Designing an antibody Fv against an ABM domain-containing protein

The target was an ABM domain-containing protein with this sequence: MAYLRTTVARWDMDLFSPEAEEIFRRIGTEGVQVFRRQPGFVRYRLMRADASTTVAVAEWESEALGLAGAQNFRAWLGESGIMDHLTLETRAGDLVAAS

The starting binder was this antibody Fv: VH: QVQLRESGPGLVKPSQTLSLTCTVSGDSITNSKYRWNWIRQRPGRGLEWIGYIESDGRTAYNPSLRSRIAISLETAKNQLSLRLSSVSAADTAIYYCARMTTVVGPGLYNQTLGFWGQGTLVTVSS VL: DIQMTQSPSSLSASVGDRVTITCRASHNDPPPINWYQQKPGKAPKLLIYANNKLQSGVPSRFSGSGSRTDFTLTISSLQPEDFAAYYCQQGFNKPLTFGQGTRLEIK

Predicted structure:
């Protein structure tokens, strides 16, 4: 059963700043490689929703693989120092409809 | 072995500012591995996280108290401080400082409070 | 905020008993859980971190387990020095949040 995780992050910085742009570059390079190495990874999308909020959606082949993969990505956020700038809230569940 | 000790006045009047100091020995407050925290325990209530400060002065505060908190470092004395403004009887509590470790590893991001001071009681009373 | 709900709020037990205390996180995304012991008049002491890892110097009769939103602290054979309050804490998100506590009393 495909598994979808939606994460809202609130940041302690202006997401249109040069600091935030560098963080997004690191996510788009280093962070994406963390996802690509995880078993069951399907897709990741990161959206800048406003000046202090991002929304991410990650799709996984199963709940078990998604929970493990998310933990590894959160560990990377910690190692990179990015986690210090944000507070996360996640909703997750089975993918019940898609186009 | 790291040791933490809280100090400050035990009695504060309503509407005044509560000021506490935590003296750290056996480790440096500028060690970037750690965050230095304040936690309180109100009578009949459990533990409540107040906030922390990092070695570079960056802070994070509990949203419920954020407008009234200031945490700062005094690096020359190896101390951190807490200021809580506009206190009321609801702020009567034992106040602890604690060293936080962030453990990062495969599949793990976890913030733990491994070393605590003995705590200091602050009573807010007329 | 991730709310942590402990049960029971108090528990009476005898020396030698097996004791289990539970902690529930408010969200489906499982946070890592830390457990603390607090004796009267003393600061909390870290017992278990990251769900099931024993802090140095803590007796092996203490263990932790859990998955998803439900977590437990177990004392396999209760000793006289184990009568205390116990708190869980989620270590993932800010604000850090604690369970309301479980007071373990002698029967």
């Amino acid at each position: 059963m495909a598994y979808l995780r939606t994460t809202v992050a609130r940041w302690d910085m202006d997401l249109f700043s040069p600091e935030a742009e560098e963080i997004f570059r690191r996510i788009g390079t280093e962070g994406v490689q963390v996802f690509r190495r995880q078993p069951g990874f399907v897709r990741y999308r990161l959206m800048r929703a406003d000046a202090s909020t991002t929304v991410a959606v990650a799709e996984w082949e199963s709940e078990a693989l998604g929970l493990a993969g998310a933990q590894n990505f959160r560990a990377w956020l910690g190692e990179s120092g990015i986690m210090d700038h944000l507070t996360l809230e996640t909703r997750a569940g089975d993918l019940v409809a898609a186009s | 072995q790291v040791q933490l000790r809280e100090s400050g006045p035990g009695l504060v009047k309503p509407s005044q500012t509560l000021s506490l100091t935590c003296t750290v020995s056996g480790d440096s407050i500028t060690n970037s591995k750690y965050r230095w925290n304040w936690i309180r325990q109100r009578p009949g209530r459990g533990l409540e996280w107040i906030g922390y400060i990092e070695s570079d002065g960056r802070t994070a505060y509990n949203p419920s108290l954020r407008s009234r908190i200031a945490i700062s470092l005094e690096t020359a004395k190896n101390q951190l401080s807490l200021r809580l403004s506009s206190v009321s009887a609801a702020d009567t509590a034992i106040y602890y400082c604690a060293r936080m470790t962030t453990v990062v590893g495969p599949g793990l991001y976890n913030q733990t409070l491994g070393f605590w001071g003995q705590g200091t009681l602050v009573t807010v009373s007329s | 905020d991730i709310q942590m709900t402990q049960s029971p709020s108090s528990l009476s037990a005898s020396v030698g008993d097996r004791v289990t205390i539970t902690c529930r996180a408010s969200h489906n995304d499982p946070p890592p859980i830390n457990w603390y012991q607090q004796k009267p008049g003393k600061a909390p002491k870290l017992l278990i971190y990251a769900n099931n890892k024993l802090q140095s110097g803590v007796p092996s009769r203490f263990s932790g387990s859990g998955s998803r939103t439900d977590f437990t602290l177990t004392i396999s054979s209760l000793q006289p020095e184990d009568f205390a309050a116990y708190y869980c804490q989620q270590g993932f998100n800010k604000p850090l949040t604690f369970g309301q506590g479980t007071r373990l009393e002698i029967k």

All structures and effects on binding described here were computed, and none was tested by experiment.

The first design combined H:Y109D and L:F92T (H: and L: mark the binder's heavy and light chains, each numbered sequentially, and target residues have no prefix). H:Y109, in CDR-H3, had rested against G78 and M83, and L:F92, in CDR-L3, against R74, M83 and L88. With both changes in place, predicted binding was far weaker than for the starting binder, which remained the reference, meaning the best design so far. The modelled Fv no longer had a reliable position on the target. Replacing two aromatic rings with small polar groups probably stripped the hydrophobic cover from M83, although the share of each change could not be separated.

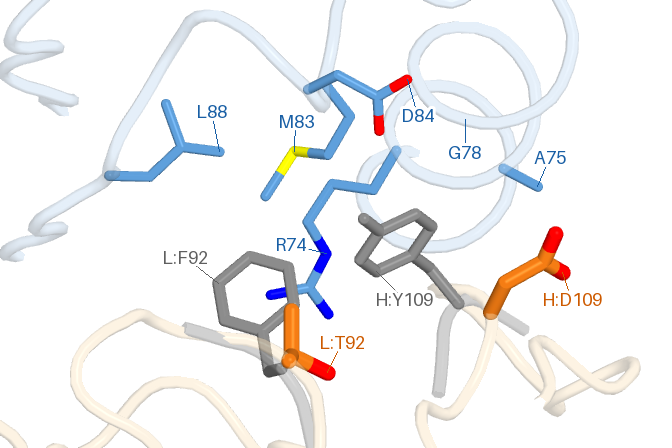
H:Y109D and L:F92T laid onto the earlier pose near G78, M83 and L88, with old side chains in gray, new ones in orange and target residues in blue. In every panel, a dashed line is a polar contact in that particular model; the description keeps to bonds found in a majority of the models.

The next change was L:P30G in CDR-L1, where the proline had leaned on L67. Predicted binding improved greatly, and this design became the reference. The glycine backbone formed hydrogen bonds to Q71 and R74, while neighboring L:D29 traded its salt bridge with R74 for a backbone hydrogen bond to the same residue. Proline restricts the backbone and has no amide hydrogen, so glycine plausibly freed the loop to present its main chain to the target helix.

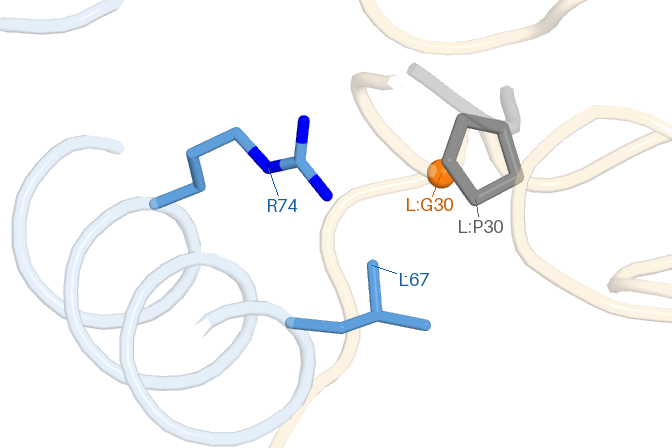
L:P30G with target residues L67 and R74.

H:Y109F removed the hydroxyl from the tyrosine lying against G78 and M83. When this change was applied, computed binding went down, and the reference was kept. The phenylalanine still touched both residues, so the contacts did not explain the loss. The hydroxyl may have suited the partly polar surroundings of the ring.

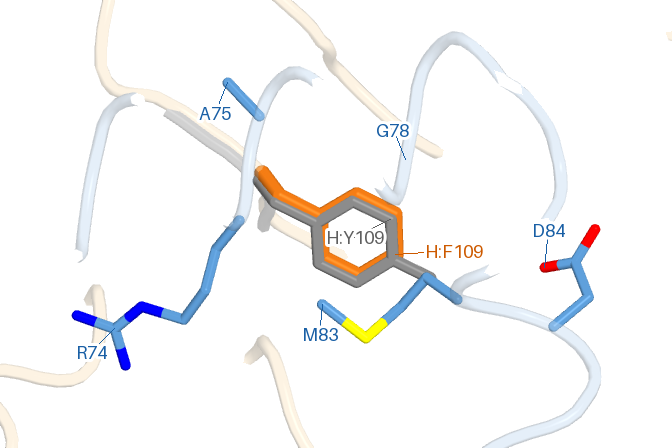
H:Y109F with target residues R74, G78, M83 and D84.

Another design paired H:G107S with L:D29E. Both original residues had made hydrogen bonds through their backbones, H:G107 to N72 and L:D29 to R74. In the presence of the pair, modelled binding appeared greatly diminished, and no dependable bound arrangement emerged. Serine may have disfavored a backbone shape open to glycine, or the longer glutamate may have fitted poorly despite keeping the charge. Either change, or both, could have been responsible.

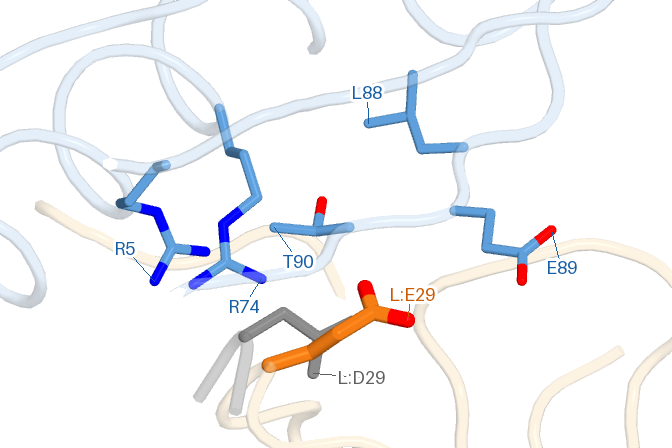
L:D29E with target residues R5, R74 and T90.

L:D29W was then tried with L:K94Y. In the reference, the backbone of L:D29 bonded to R74, and L:K94, in CDR-L3, gave a hydrogen bond to the backbone of D84. With these changes in place, binding was predicted to be much weaker than for the reference. The placement of the Fv was too uncertain for new contacts to be read. Two charged residues had become bulky aromatics, which suggested crowding or lost polar interactions without showing which site mattered more.

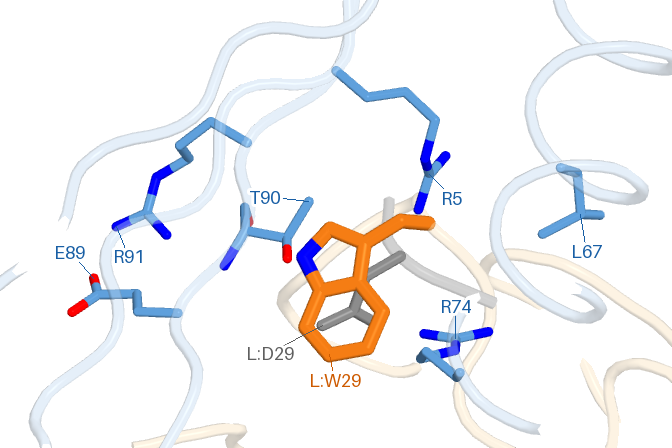
L:D29W laid onto the earlier pose near target residues R5, L67, R74 and T90.

H:Y109R put a flexible, positively charged side chain in place of the ring that covered G78 and M83. Predicted binding worsened sharply, and the model could not settle on a bound position. Arginine probably could not reproduce the flat packing surface, and its charge may have been unwelcome near R74. Together with the milder loss for phenylalanine, this suggested that both the ring and the hydroxyl of tyrosine contributed.

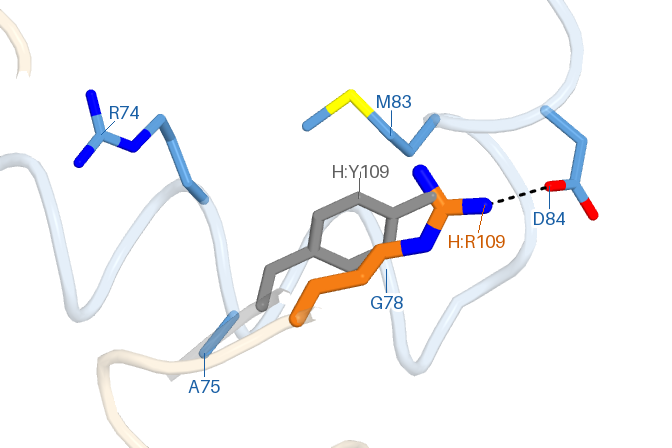
H:Y109R with target residues R74, G78 and M83.

H:R35G removed the CDR-H1 side chain that formed a salt bridge with D84. Once it was applied, expected binding fell far below that of the reference. The glycine made no lasting contact with the target. In addition, H:V104 lost its contact with G78, and L:K94 its hydrogen bond to the D84 backbone. The arginine thus seemed to serve as an anchor that also helped to seat other loops.

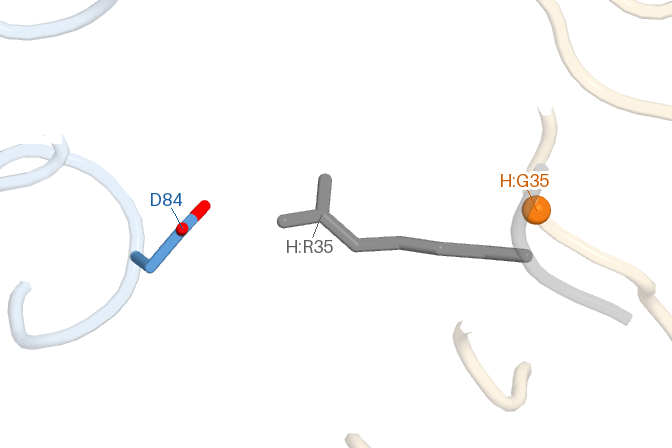
H:R35G with target residue D84.

H:R35H replaced the same partner of D84 with histidine. In its presence, predicted binding appeared diminished, and the reference again stood. The histidine formed a hydrogen bond to D84, and H:E54, in CDR-H2, now pressed against that aspartate. A shorter, mostly neutral side chain probably recovered only part of what the salt bridge had supplied, consistent with a smaller loss than for glycine. It would also have done less to offset the repulsion between H:E54 and D84.

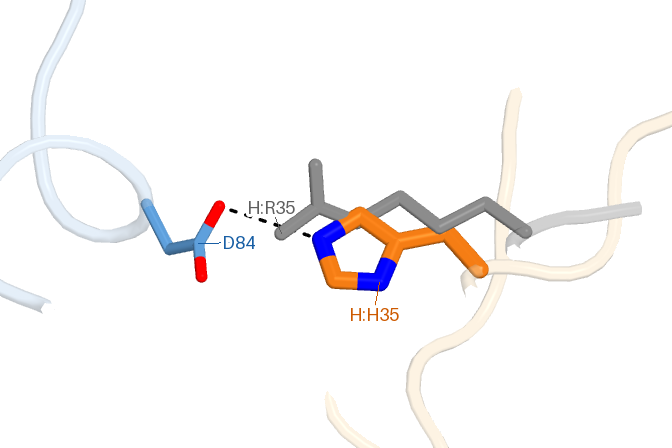
H:R35H with target residue D84.

H:L108I altered a CDR-H3 residue that only grazed Q71 and A75. With isoleucine in place, computed binding was about the same as for the reference, and the change was not carried forward. The new side chain was just as loosely engaged, although H:Y109 gained a contact with R74. Moving the branch point of so peripheral a side chain apparently mattered little.

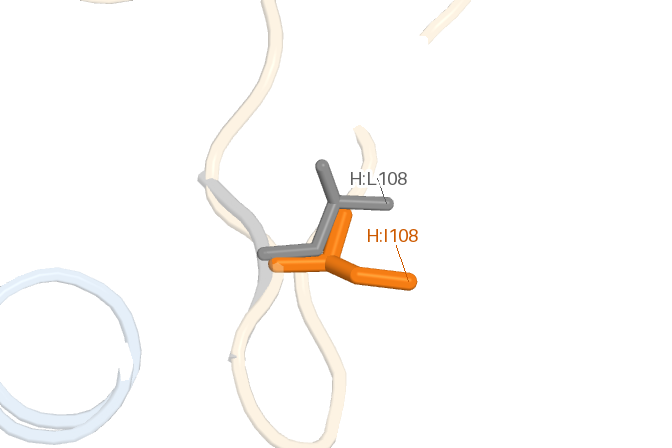
H:L108I, with no target residue close enough to be drawn.

L:K94R exchanged one basic residue for another where lysine had bonded to the backbone of D84. Predicted binding improved, and this design, carrying L:P30G and L:K94R, became the reference. The arginine formed hydrogen bonds to the backbones of M83, D84 and L86 and also lay against D84. Its broad guanidinium group can donate hydrogen bonds in several directions, which probably suited the carbonyl oxygens where the target passed from helix to strand.

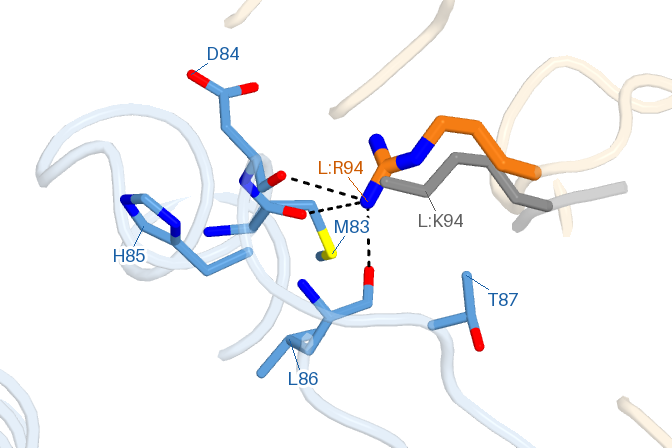
L:K94R with target residues M83, D84, H85 and L86.

L:D29F was tried alone. In the current reference, the aspartate had a salt bridge with R5 as well as its backbone hydrogen bond to R74. When phenylalanine was introduced, modelled binding went down steeply, and the Fv had no well-defined position on the target. A large nonpolar ring was likely a poor substitute for a small acid beside two arginines. This was also consistent with the earlier paired changes at this position.

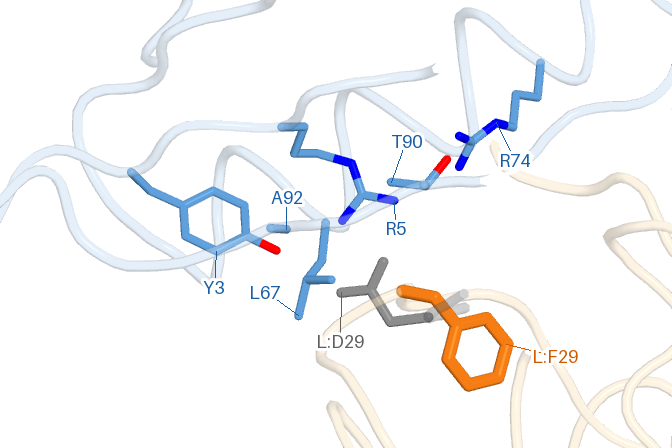
L:D29F with target residues Y3, R5, L67 and R74.

A further design joined H:Y109F, at the contact with G78 and M83, to L:D29N, at the contact with R5 and R74. In the presence of both, predicted binding appeared greatly diminished, and no trustworthy complex was obtained. H:Y109F alone had cost less against an earlier reference, so losing the negative charge facing R5 probably added to the damage, though asparagine was never tried by itself.

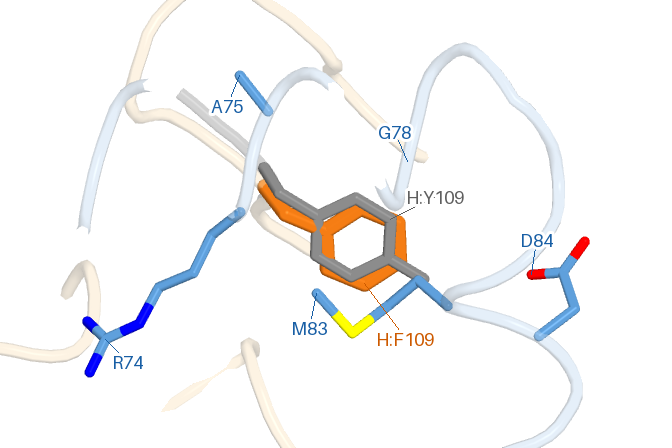
H:Y109F laid onto the earlier pose near target residues R74, G78 and M83.

H:V104H changed a CDR-H3 valine that sat against A75, G78 and E79 on the target helix. With histidine in place, computed binding was far weaker than for the reference. Only the contact with G78 survived at this position. The small side chain of A75 and the lack of one at G78 presumably left a surface that a branched aliphatic group fitted better than a flat, polar ring.

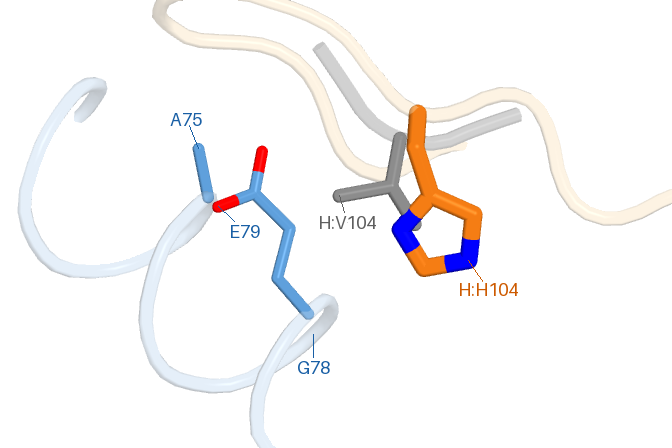
H:V104H with target residues A75, G78 and E79.

H:V104I was combined with L:P31I. The valine had contacted A75, G78 and E79, whereas the CDR-L1 proline had only brushed R74. Predicted binding improved, and both changes joined the reference. H:I104 kept the valine's contacts, L:I31 remained at the fringe of R74, and L:H27 lost a backbone hydrogen bond to R91. These contacts did not account for the gain. Isoleucine may have filled the helix surface more fully, or removing the proline may have relaxed CDR-L1, but neither change was tested alone.

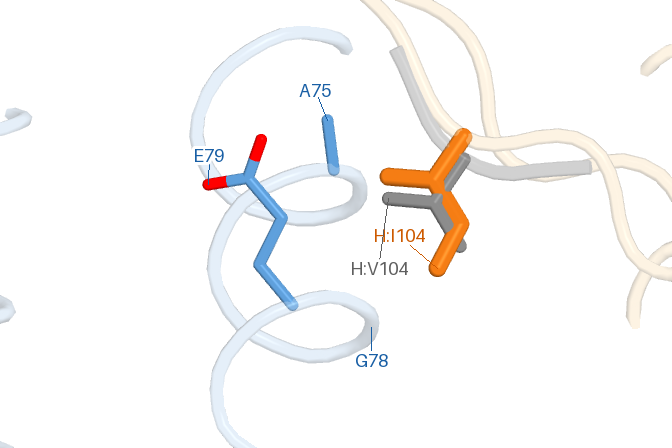
H:V104I with target residues A75, G78 and E79.

H:R35G was then paired with H:P106V. The arginine had held its salt bridge with D84, and the CDR-H3 proline had made only glancing contact with N72. When both were applied, expected binding dropped far below that of the reference. H:G35 had no stable partner on the target, and H:V106 still scarcely reached N72. Since H:R35G alone had caused a large loss, the missing salt bridge was the likely cause, and the effect of H:P106V remained unknown.

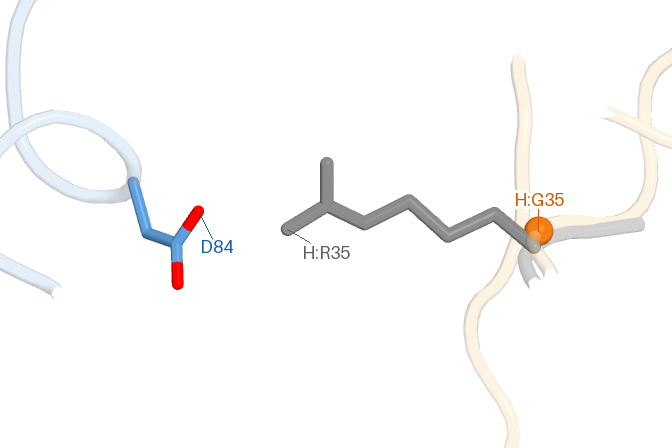
H:R35G, from the design with H:P106V, beside target residue D84.

The best design overall carried L:P30G, L:P31I, L:K94R and H:V104I. It was predicted to bind far better than the starting binder, with a well-defined interface, and had this sequence: VH: QVQLRESGPGLVKPSQTLSLTCTVSGDSITNSKYRWNWIRQRPGRGLEWIGYIESDGRTAYNPSLRSRIAISLETAKNQLSLRLSSVSAADTAIYYCARMTTVIGPGLYNQTLGFWGQGTLVTVSS VL: DIQMTQSPSSLSASVGDRVTITCRASHNDGIPINWYQQKPGKAPKLLIYANNKLQSGVPSRFSGSGSRTDFTLTISSLQPEDFAAYYCQQGFNRPLTFGQGTRLEIK

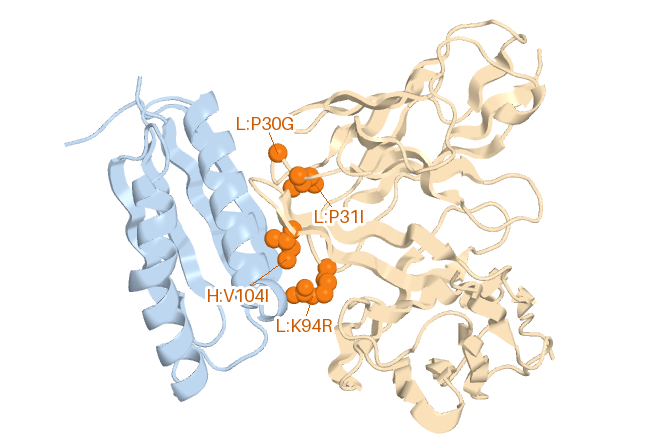
The whole final complex, with the target in pale blue, the binder in pale orange and the side chains that differ from the start as orange spheres.

Taken together, the predictions favored a binder that covered the helical surface from A75 to M83 with closely fitting side chains: a branched aliphatic residue at H:104, isoleucine in the best design, and tyrosine at H:109. Around D84 they favored arginine both at H:35, to pair with the acidic side chain, and at L:94, to bond with the nearby backbone. In CDR-L1 they favored aspartate at L:29, facing R5, and glycine at L:30, whose backbone could reach Q71. The final model also kept L:F92 against R74, M83 and L88, H:G107 bonded to N72, L:N28 and L:N93 bonded to the strand backbone around L88, and framework L:R68 paired with E63, although none of these was changed in isolation.

The predictions disfavored removing the positive charge at H:35, placing a polar ring at H:104, or giving up the ring or hydroxyl at H:109, and every design that replaced L:D29 fared much worse. Lightly engaged positions such as H:108 and L:31 tolerated isoleucine, whereas at the main contacts even a conservative change could move predicted binding in either direction.